Q: The target is the bacterial hydrogenase maturation factor HypA: MHEMAIVDSLFQIIDAKVKEHQIKKILKVKLKVGEMTVVEPMTLTACFKVYAQNTVAEGAELVIERVPLMGKCRECNHVFGISNFNFQCPQCENRAVDIVAGRELYIENLEVEM

The starting design is an 83-residue minibinder: NKKLLERNKLSMKILKIIAEALGVEELMRDYKQYKKEGKSDDEIANLLQEKAYIVAKENGLPEENYSSIDLFIKHLVELFKSQ

Predicted starting complex, target first:
Amino acid sequence: MHEMAIVDSLFQIIDAKVKEHQIKKILKVKLKVGEMTVVEPMTLTACFKVYAQNTVAEGAELVIERVPLMGKCRECNHVFGISNFNFQCPQCENRAVDIVAGRELYIENLEVEM
Amino acid sequence: NKKLLERNKLSMKILKIIAEALGVEELMRDYKQYKKEGKSDDEIANLLQEKAYIVAKENGLPEENYSSIDLFIKHLVELFKSQ
């Protein structure tokens, strides 16, 4: 169950920040999720809202920002968007491509009341 | 608070079982069909909650924790509505 593990990890981070900065209320959590990070956003949001009940994050908005899958060709250094998991460089047709974006899963920021 | 932590762990265990058994795709199909039948979002939420209760009962989940199911389904229906 991927979404539950994500929510649990998010709240471990959130709880640490609340304690460190004496946060009174969390208004918004902005989450960066890469295209390769397979997450069902409705399930993730609903799970987040249940977990937030009776915490400083109750009523907080979860904003999920997708990060597109991007590759960099090892041969010609061209950076391009990868569609349909086609890893062929559109400039030189080489398939030796490094993924440079699209694997993210992290909290970008928290909007809070102190 | 030890009591709050244990409540959250149990709620997550329940939601894990419900999400694994039903999944959002099946629930959304049900939502769309009930909308075609003319049901209100409140009626639909009740119907989907009852479906989740059956899964919870089949998995031996105690009824005292069904409020987490109610809240999960309610939030899903709000998300389906905004589609």
């Amino acid at each position: 169950m991927h979404e539950m593990a994500i929510v649990d990890s998010l709240f471990q981070i959130i709880d640490a920040k609340v304690k460190e900065h004496q946060i009174k209320k969390i208004l918004k959590v902005k989450l960066k999720v890469g295209e390769m990070t397979v997450v069902e956003p409705m399930t993730l949001t609903a799970c987040f809202k249940v977990y937030a009940q009776n915490t400083v994050a109750e009523g907080a908005e979860l904003v999920i920002e997708r990060v597109p899958l991007m590759g960099k060709c090892r041969e010609c250094n061209h950076v391009f968007g990868i569609s349909n998991f086609n890893f062929q460089c559109p400039q030189c047709e080489n398939r030796a491509v490094d993924i440079v974006a699209g694997r993210e899963l992290y909290i970008e920021n928290l909007e809070v009341e102190m | 608070n030890k009591k709050l932590l244990e409540r959250n762990k149990l709620s997550m265990k329940i939601l894990k079982i419900i999400a694994e058994a039903l999944g959002v795709e099946e629930l959304m199909r049900d939502y769309k069909q009930y909308k075609k039948e003319g049901k209100s979002d409140d009626e639909i939420a009740n119907l989907l909650q009852e479906k989740a209760y059956i899964v919870a009962k089949e998995n031996g989940l105690p009824e005292e924790n069904y409020s987490s199911i109610d809240l999960f389904i309610k939030h899903l229906v709000e998300l389906f509505k905004s589609q």

Where does it sit?

A: On a mostly helical site, where target M1, M4, M42, A46, C47, V50 and Y51 offer a nonpolar surface, accompanied by polar D8, E40 and Q53. All structures and binding effects here are a prediction model's estimates, not measurements.

Q: Binder V24, in helix 2, rests against target E40 and M42. Would V24K hurt the grip?

A: Yes, it is predicted to weaken binding, so the starting design remains the current lead. No reliable pose emerges; a charge may be unwelcome beside target M42, even with E40 nearby.

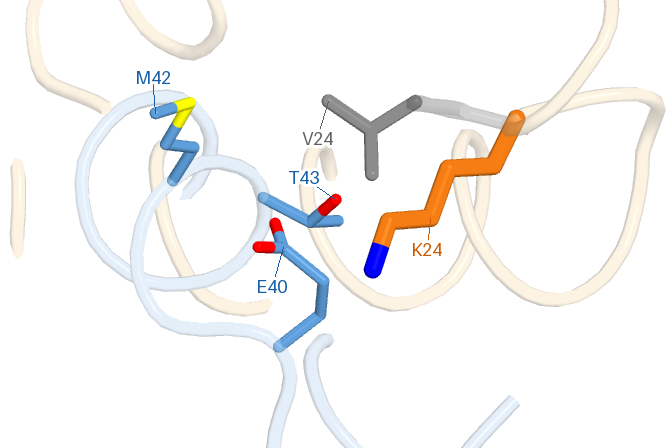
V24K laid onto the earlier pose, with the old side chain gray, the new one orange and target E40, M42 and T43 blue. In every panel, a dashed line is a polar contact in that particular model; the description keeps to bonds found in a majority of the models.

Q: Binder L15, in helix 1, touches target M4 and V50. With L15F, would binding get stronger?

A: Yes, far stronger in the prediction, making this the current lead. The ring also reaches target M1, A46 and C47, probably filling the nonpolar patch better. The pose shifts, and binder N8 and S11 gain hydrogen bonds to target Q53.

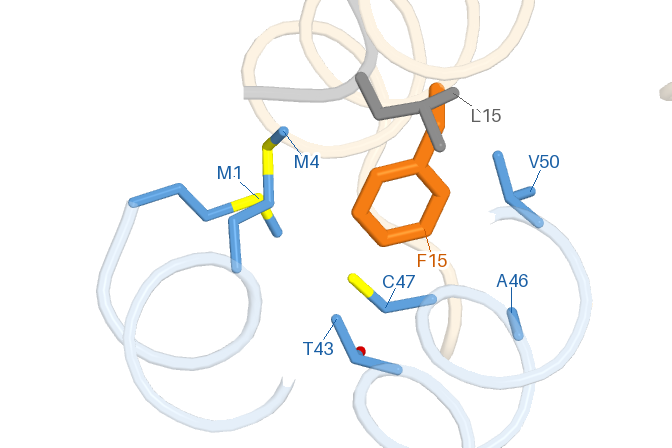
L15F among target M1, M4, T43, A46, C47 and V50.

Q: Binder F72, in helix 4, now lies against target V50. Does F72Y tend to improve or spoil binding?

A: It is predicted to spoil it badly. The tyrosine meets target A46 instead, and the shifted binder loses both those hydrogen bonds. The added hydroxyl may not fit this lead's packing.

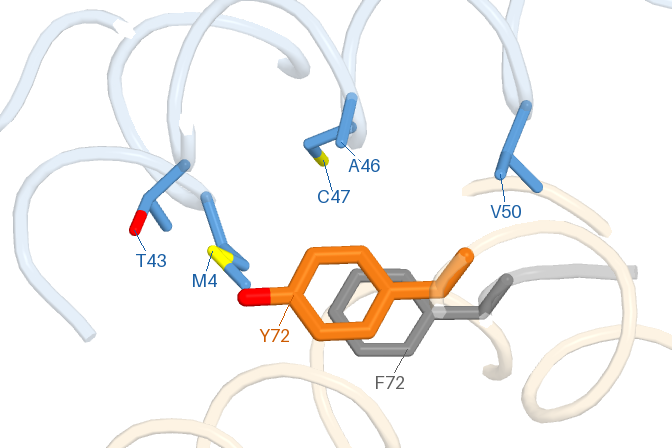
F72Y near target M4, A46 and V50, with the old binder laid onto the new pose.

Q: Binder S11 hydrogen-bonds to target Q53. What happens to binding in the S11I mutant?

A: Predicted binding drops sharply, with no dependable pose. Isoleucine cannot make that bond, which this arrangement may rely on.

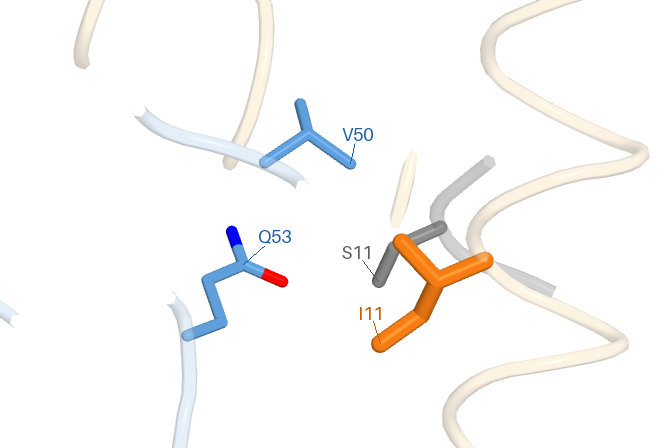
S11I laid onto the earlier pose beside target V50 and Q53.

Q: Binder A19 sits against target M1. Would A19S hurt the grip?

A: Yes, modelled binding is much weaker, and the binder's placement becomes uncertain. A hydroxyl may suit the methionine contact poorly, and serine also favors helices less than alanine does.

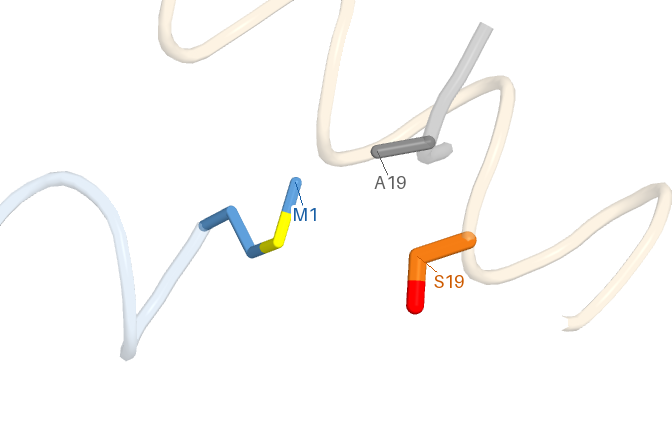
A19S beside target M1.

Q: Binder F15 covers the patch around target M4 and V50, V24 touches target M42 and T43, and L79 meets target M42, T45 and A46. With F15L/V24F/L79M, would binding get stronger?

A: No, it is expected to weaken greatly, with no trustworthy pose. Undoing L15F plausibly contributes, as might crowding near target M42, but the effects cannot be separated.

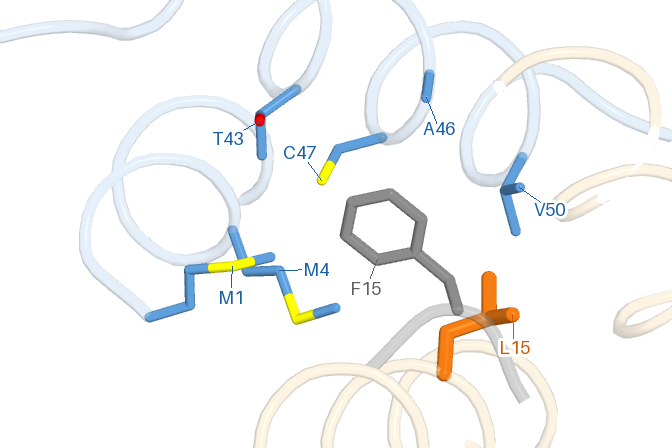
F15L among target M1, M4, T43, A46, C47 and V50.

Q: Binder N8 and S11 hydrogen-bond to target Q53, and F72 touches target V50. Does N8R/S11I/F72Y improve or spoil binding?

A: Neither, by the prediction, so the L15F design stays the current lead. In a shifted pose, R8 forms a salt bridge with target D15 and touches target F11 and Y51. I11 meets target V50 and Y51, and Y72 meets target A46. Two individually harmful mutations are tolerated here, perhaps because the new contacts offset those lost.

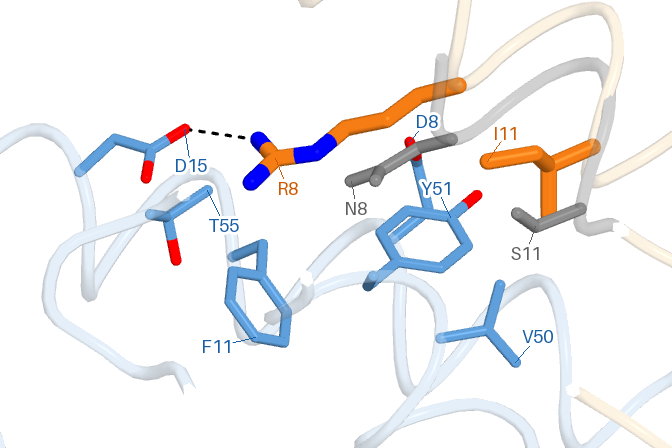
N8R and S11I near target F11, D15, V50 and Y51, with the old binder laid onto the new pose.

Q: Binder M28 leans on target M42. What happens with M28K?

A: Computed binding falls steeply, and no pose is convincing. Lysine probably brings a charge into the nonpolar cluster around that methionine.

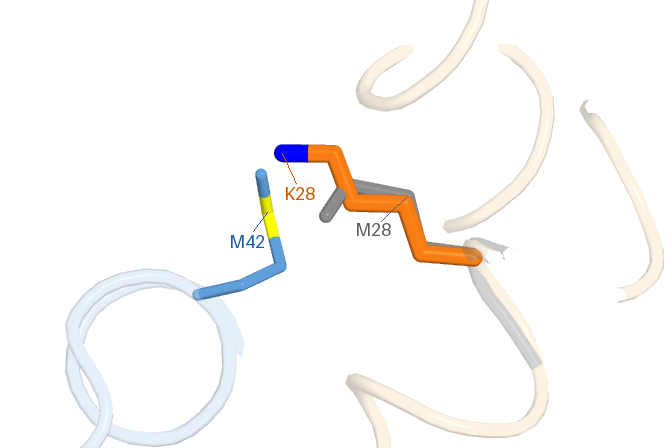
M28K laid onto the earlier pose beside target M42.

Q: Binder F15 contacts target M1, M4, A46, C47 and V50. Would F15P hurt the grip?

A: Yes, a large loss is predicted, with no clear placement. Proline removes the large side chain and likely distorts helix 1.

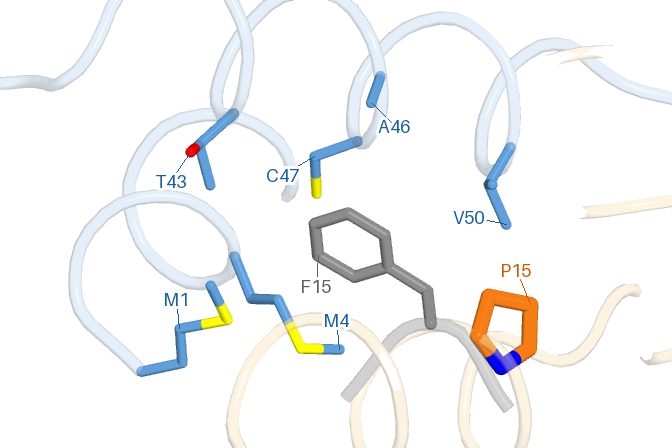
F15P laid onto the earlier pose among target M1, M4, A46, C47 and V50.

Q: Binder E20 only grazes target M1. With E20D, would binding get stronger?

A: No, it is predicted to be far weaker. Aspartate grazes the same residue, so the contacts do not explain the loss. Its lower helix preference is one possibility.

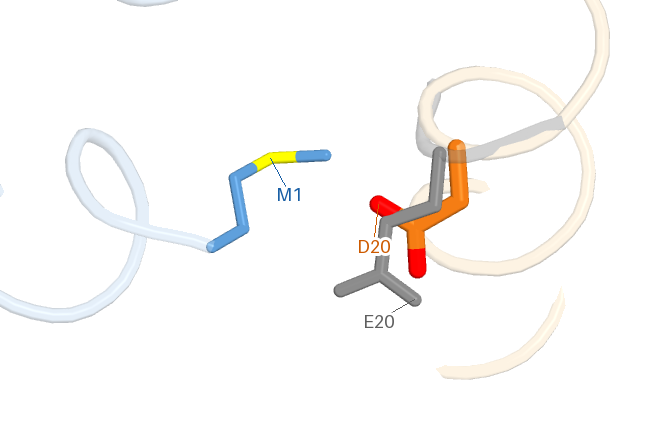
E20D beside target M1.

Q: Binder R7 brushes target N54, V24 touches target M42 and T43, and F72 meets target V50. Does R7E/V24T/F72L improve or spoil binding?

A: It spoils predicted binding severely. E7 and T24 keep similar contacts, but L72 hardly reaches target V50. Binder S11 loses its bond to target Q53, and binder E25 leaves target E40. Looser packing may matter, though no single mutation can be blamed.

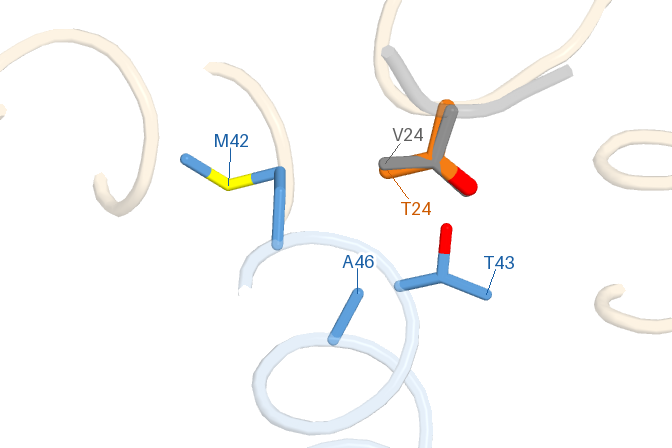
V24T near target M42, T43 and A46.

Q: Binder M12 lies against target Y51. What happens with M12R?

A: Binding is expected to fall a long way, and the pose is unresolved. A bulky, charged group probably fits poorly where methionine meets the ring.

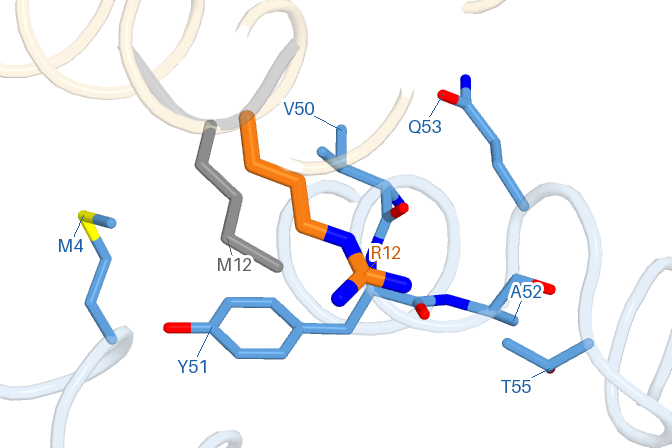
M12R laid onto the earlier pose near target M4, V50, Y51 and Q53.

Q: Binder F80 touches target M42. Would F80I hurt the grip?

A: Yes, modelled binding weakens greatly, leaving no reliable pose. Isoleucine is still nonpolar, so the ring's reach or flat face seems to matter.

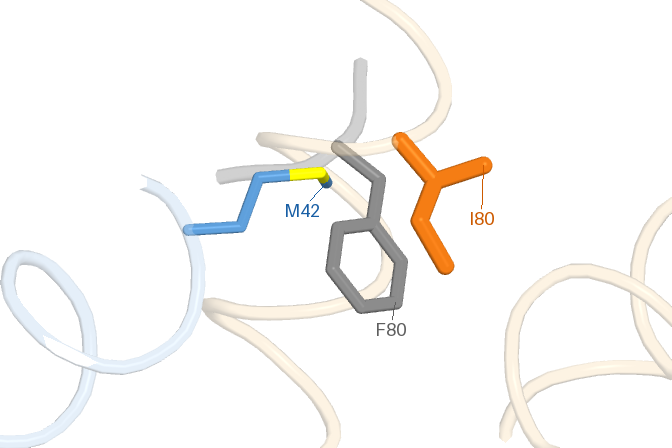
F80I beside target M42.

Q: Binder L4 rests on target N54. With L4H, would binding get stronger?

A: No, predicted binding stays about the same, and the mutation is not kept. Histidine hydrogen-bonds to the backbone of target N54, apparently an even trade.

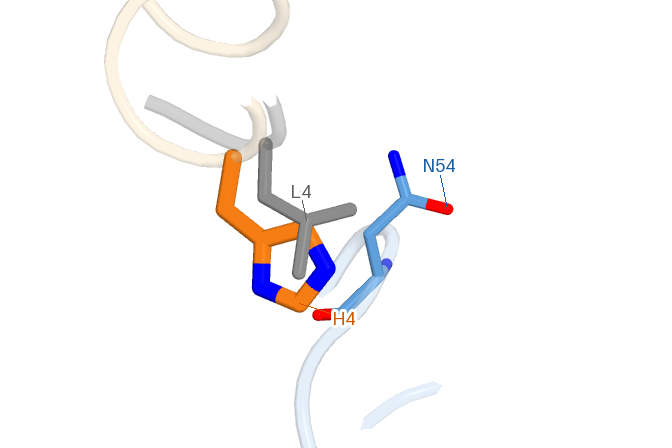
L4H beside target N54.

Q: Binder N8 bonds to the backbone of target Q53, M12 touches target Y51, and V24 meets target M42 and T43. Does N8Q/M12G/V24K improve or spoil binding?

A: It is predicted to spoil it badly, with no settled pose. V24K is already unfavorable in the starting design, and glycine may cost both packing and helix stability, but each mutation's share is unknown.

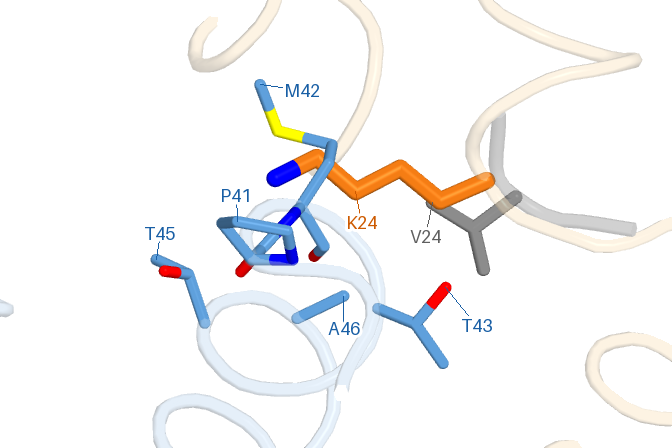
V24K laid onto the earlier pose near target P41, M42, T43, T45 and A46.

Q: Binder F15 spans target M1, M4, A46, C47 and V50, S68 has no steady partner, and F72 touches target V50. What happens with F15L/S68Y/F72Y?

A: Predicted binding goes up, and this becomes the current lead. L15 keeps target M4, C47 and V50, Y68 brushes target V50, and Y72 meets target M4 and A46. The pose shifts: binder N8 and S11 lose their bonds to target Q53, while binder R7 bonds to the backbone of target Y51 and Q53, and binder N8's backbone bonds to target Y51. The smaller leucine may leave room for Y72, but the credit belongs to the combination.

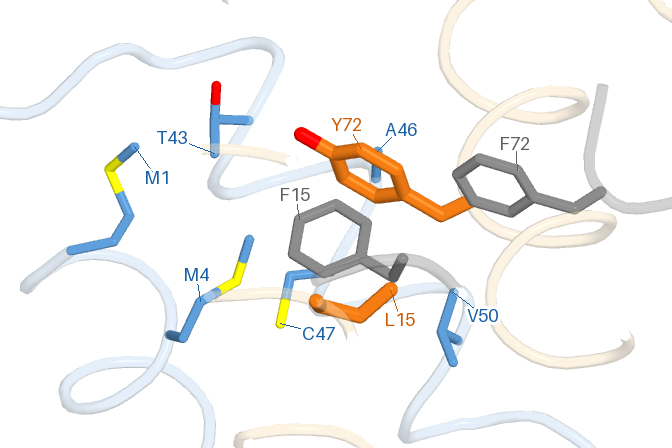
F15L and F72Y among target M1, M4, T43, A46, C47 and V50.

Q: Binder S11 now rests against target Y51. Would S11I hurt the grip here?

A: No, it is predicted to improve it, and the mutation is kept. I11 contacts target V50 and Y51, and binder Y68 settles against target V50. With serine's bond to target Q53 already gone, isoleucine probably adds nonpolar contact at little cost.

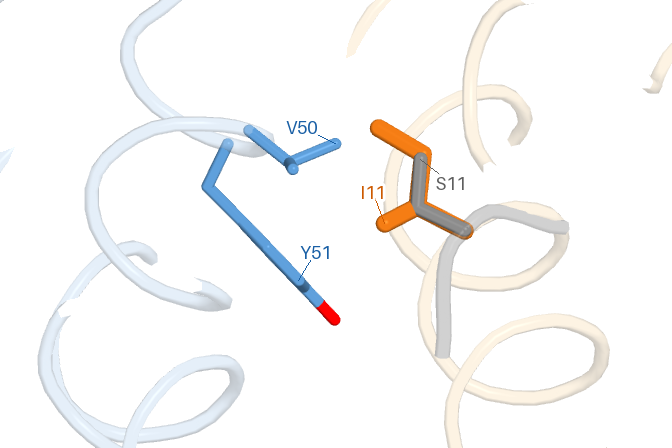
S11I beside target V50 and Y51.

Q: Which design comes out best overall?

A: The one carrying S11I/S68Y/F72Y, with L15 as in the start. Its predicted binding is far better than the starting design's, and its interface is modelled with confidence: NKKLLERNKLIMKILKIIAEALGVEELMRDYKQYKKEGKSDDEIANLLQEKAYIVAKENGLPEENYSYIDLYIKHLVELFKSQ

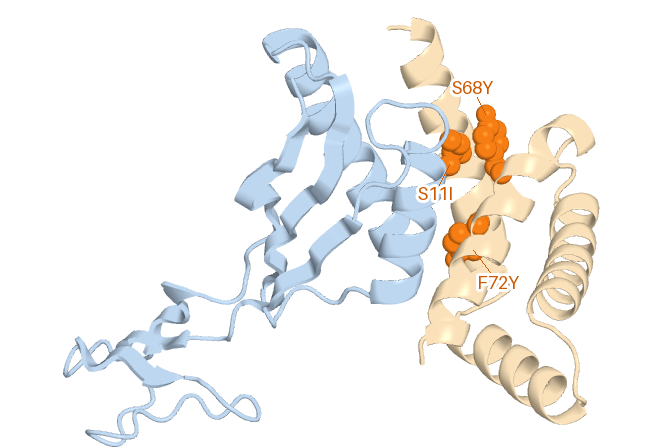
The final complex, with the target pale blue, the binder pale orange and S11I/S68Y/F72Y as orange spheres.

Q: What does this target want from a binder?

A: The predictions favor nonpolar cover over two areas. Binder I11, M12, L15, Y68 and Y72 cover the patch formed by target M4, A46, C47, V50 and Y51. Binder V24, M28, L76, L79 and F80 surround target M42, with a ring preferred to isoleucine at 80. Near target M1, binder A19 and E20 fare better than even close substitutes. Polar contacts complete the interface, including binder R7's hydrogen bonds to the target backbone and binder K9's salt bridge with target D8.

They disfavor positive charge at binder positions 12, 24 and 28, and proline at 15. Positions 11, 15, 68 and 72 are best chosen together: serine suits 11 while it bonds to target Q53, and isoleucine suits it once the pose sets it against target Y51.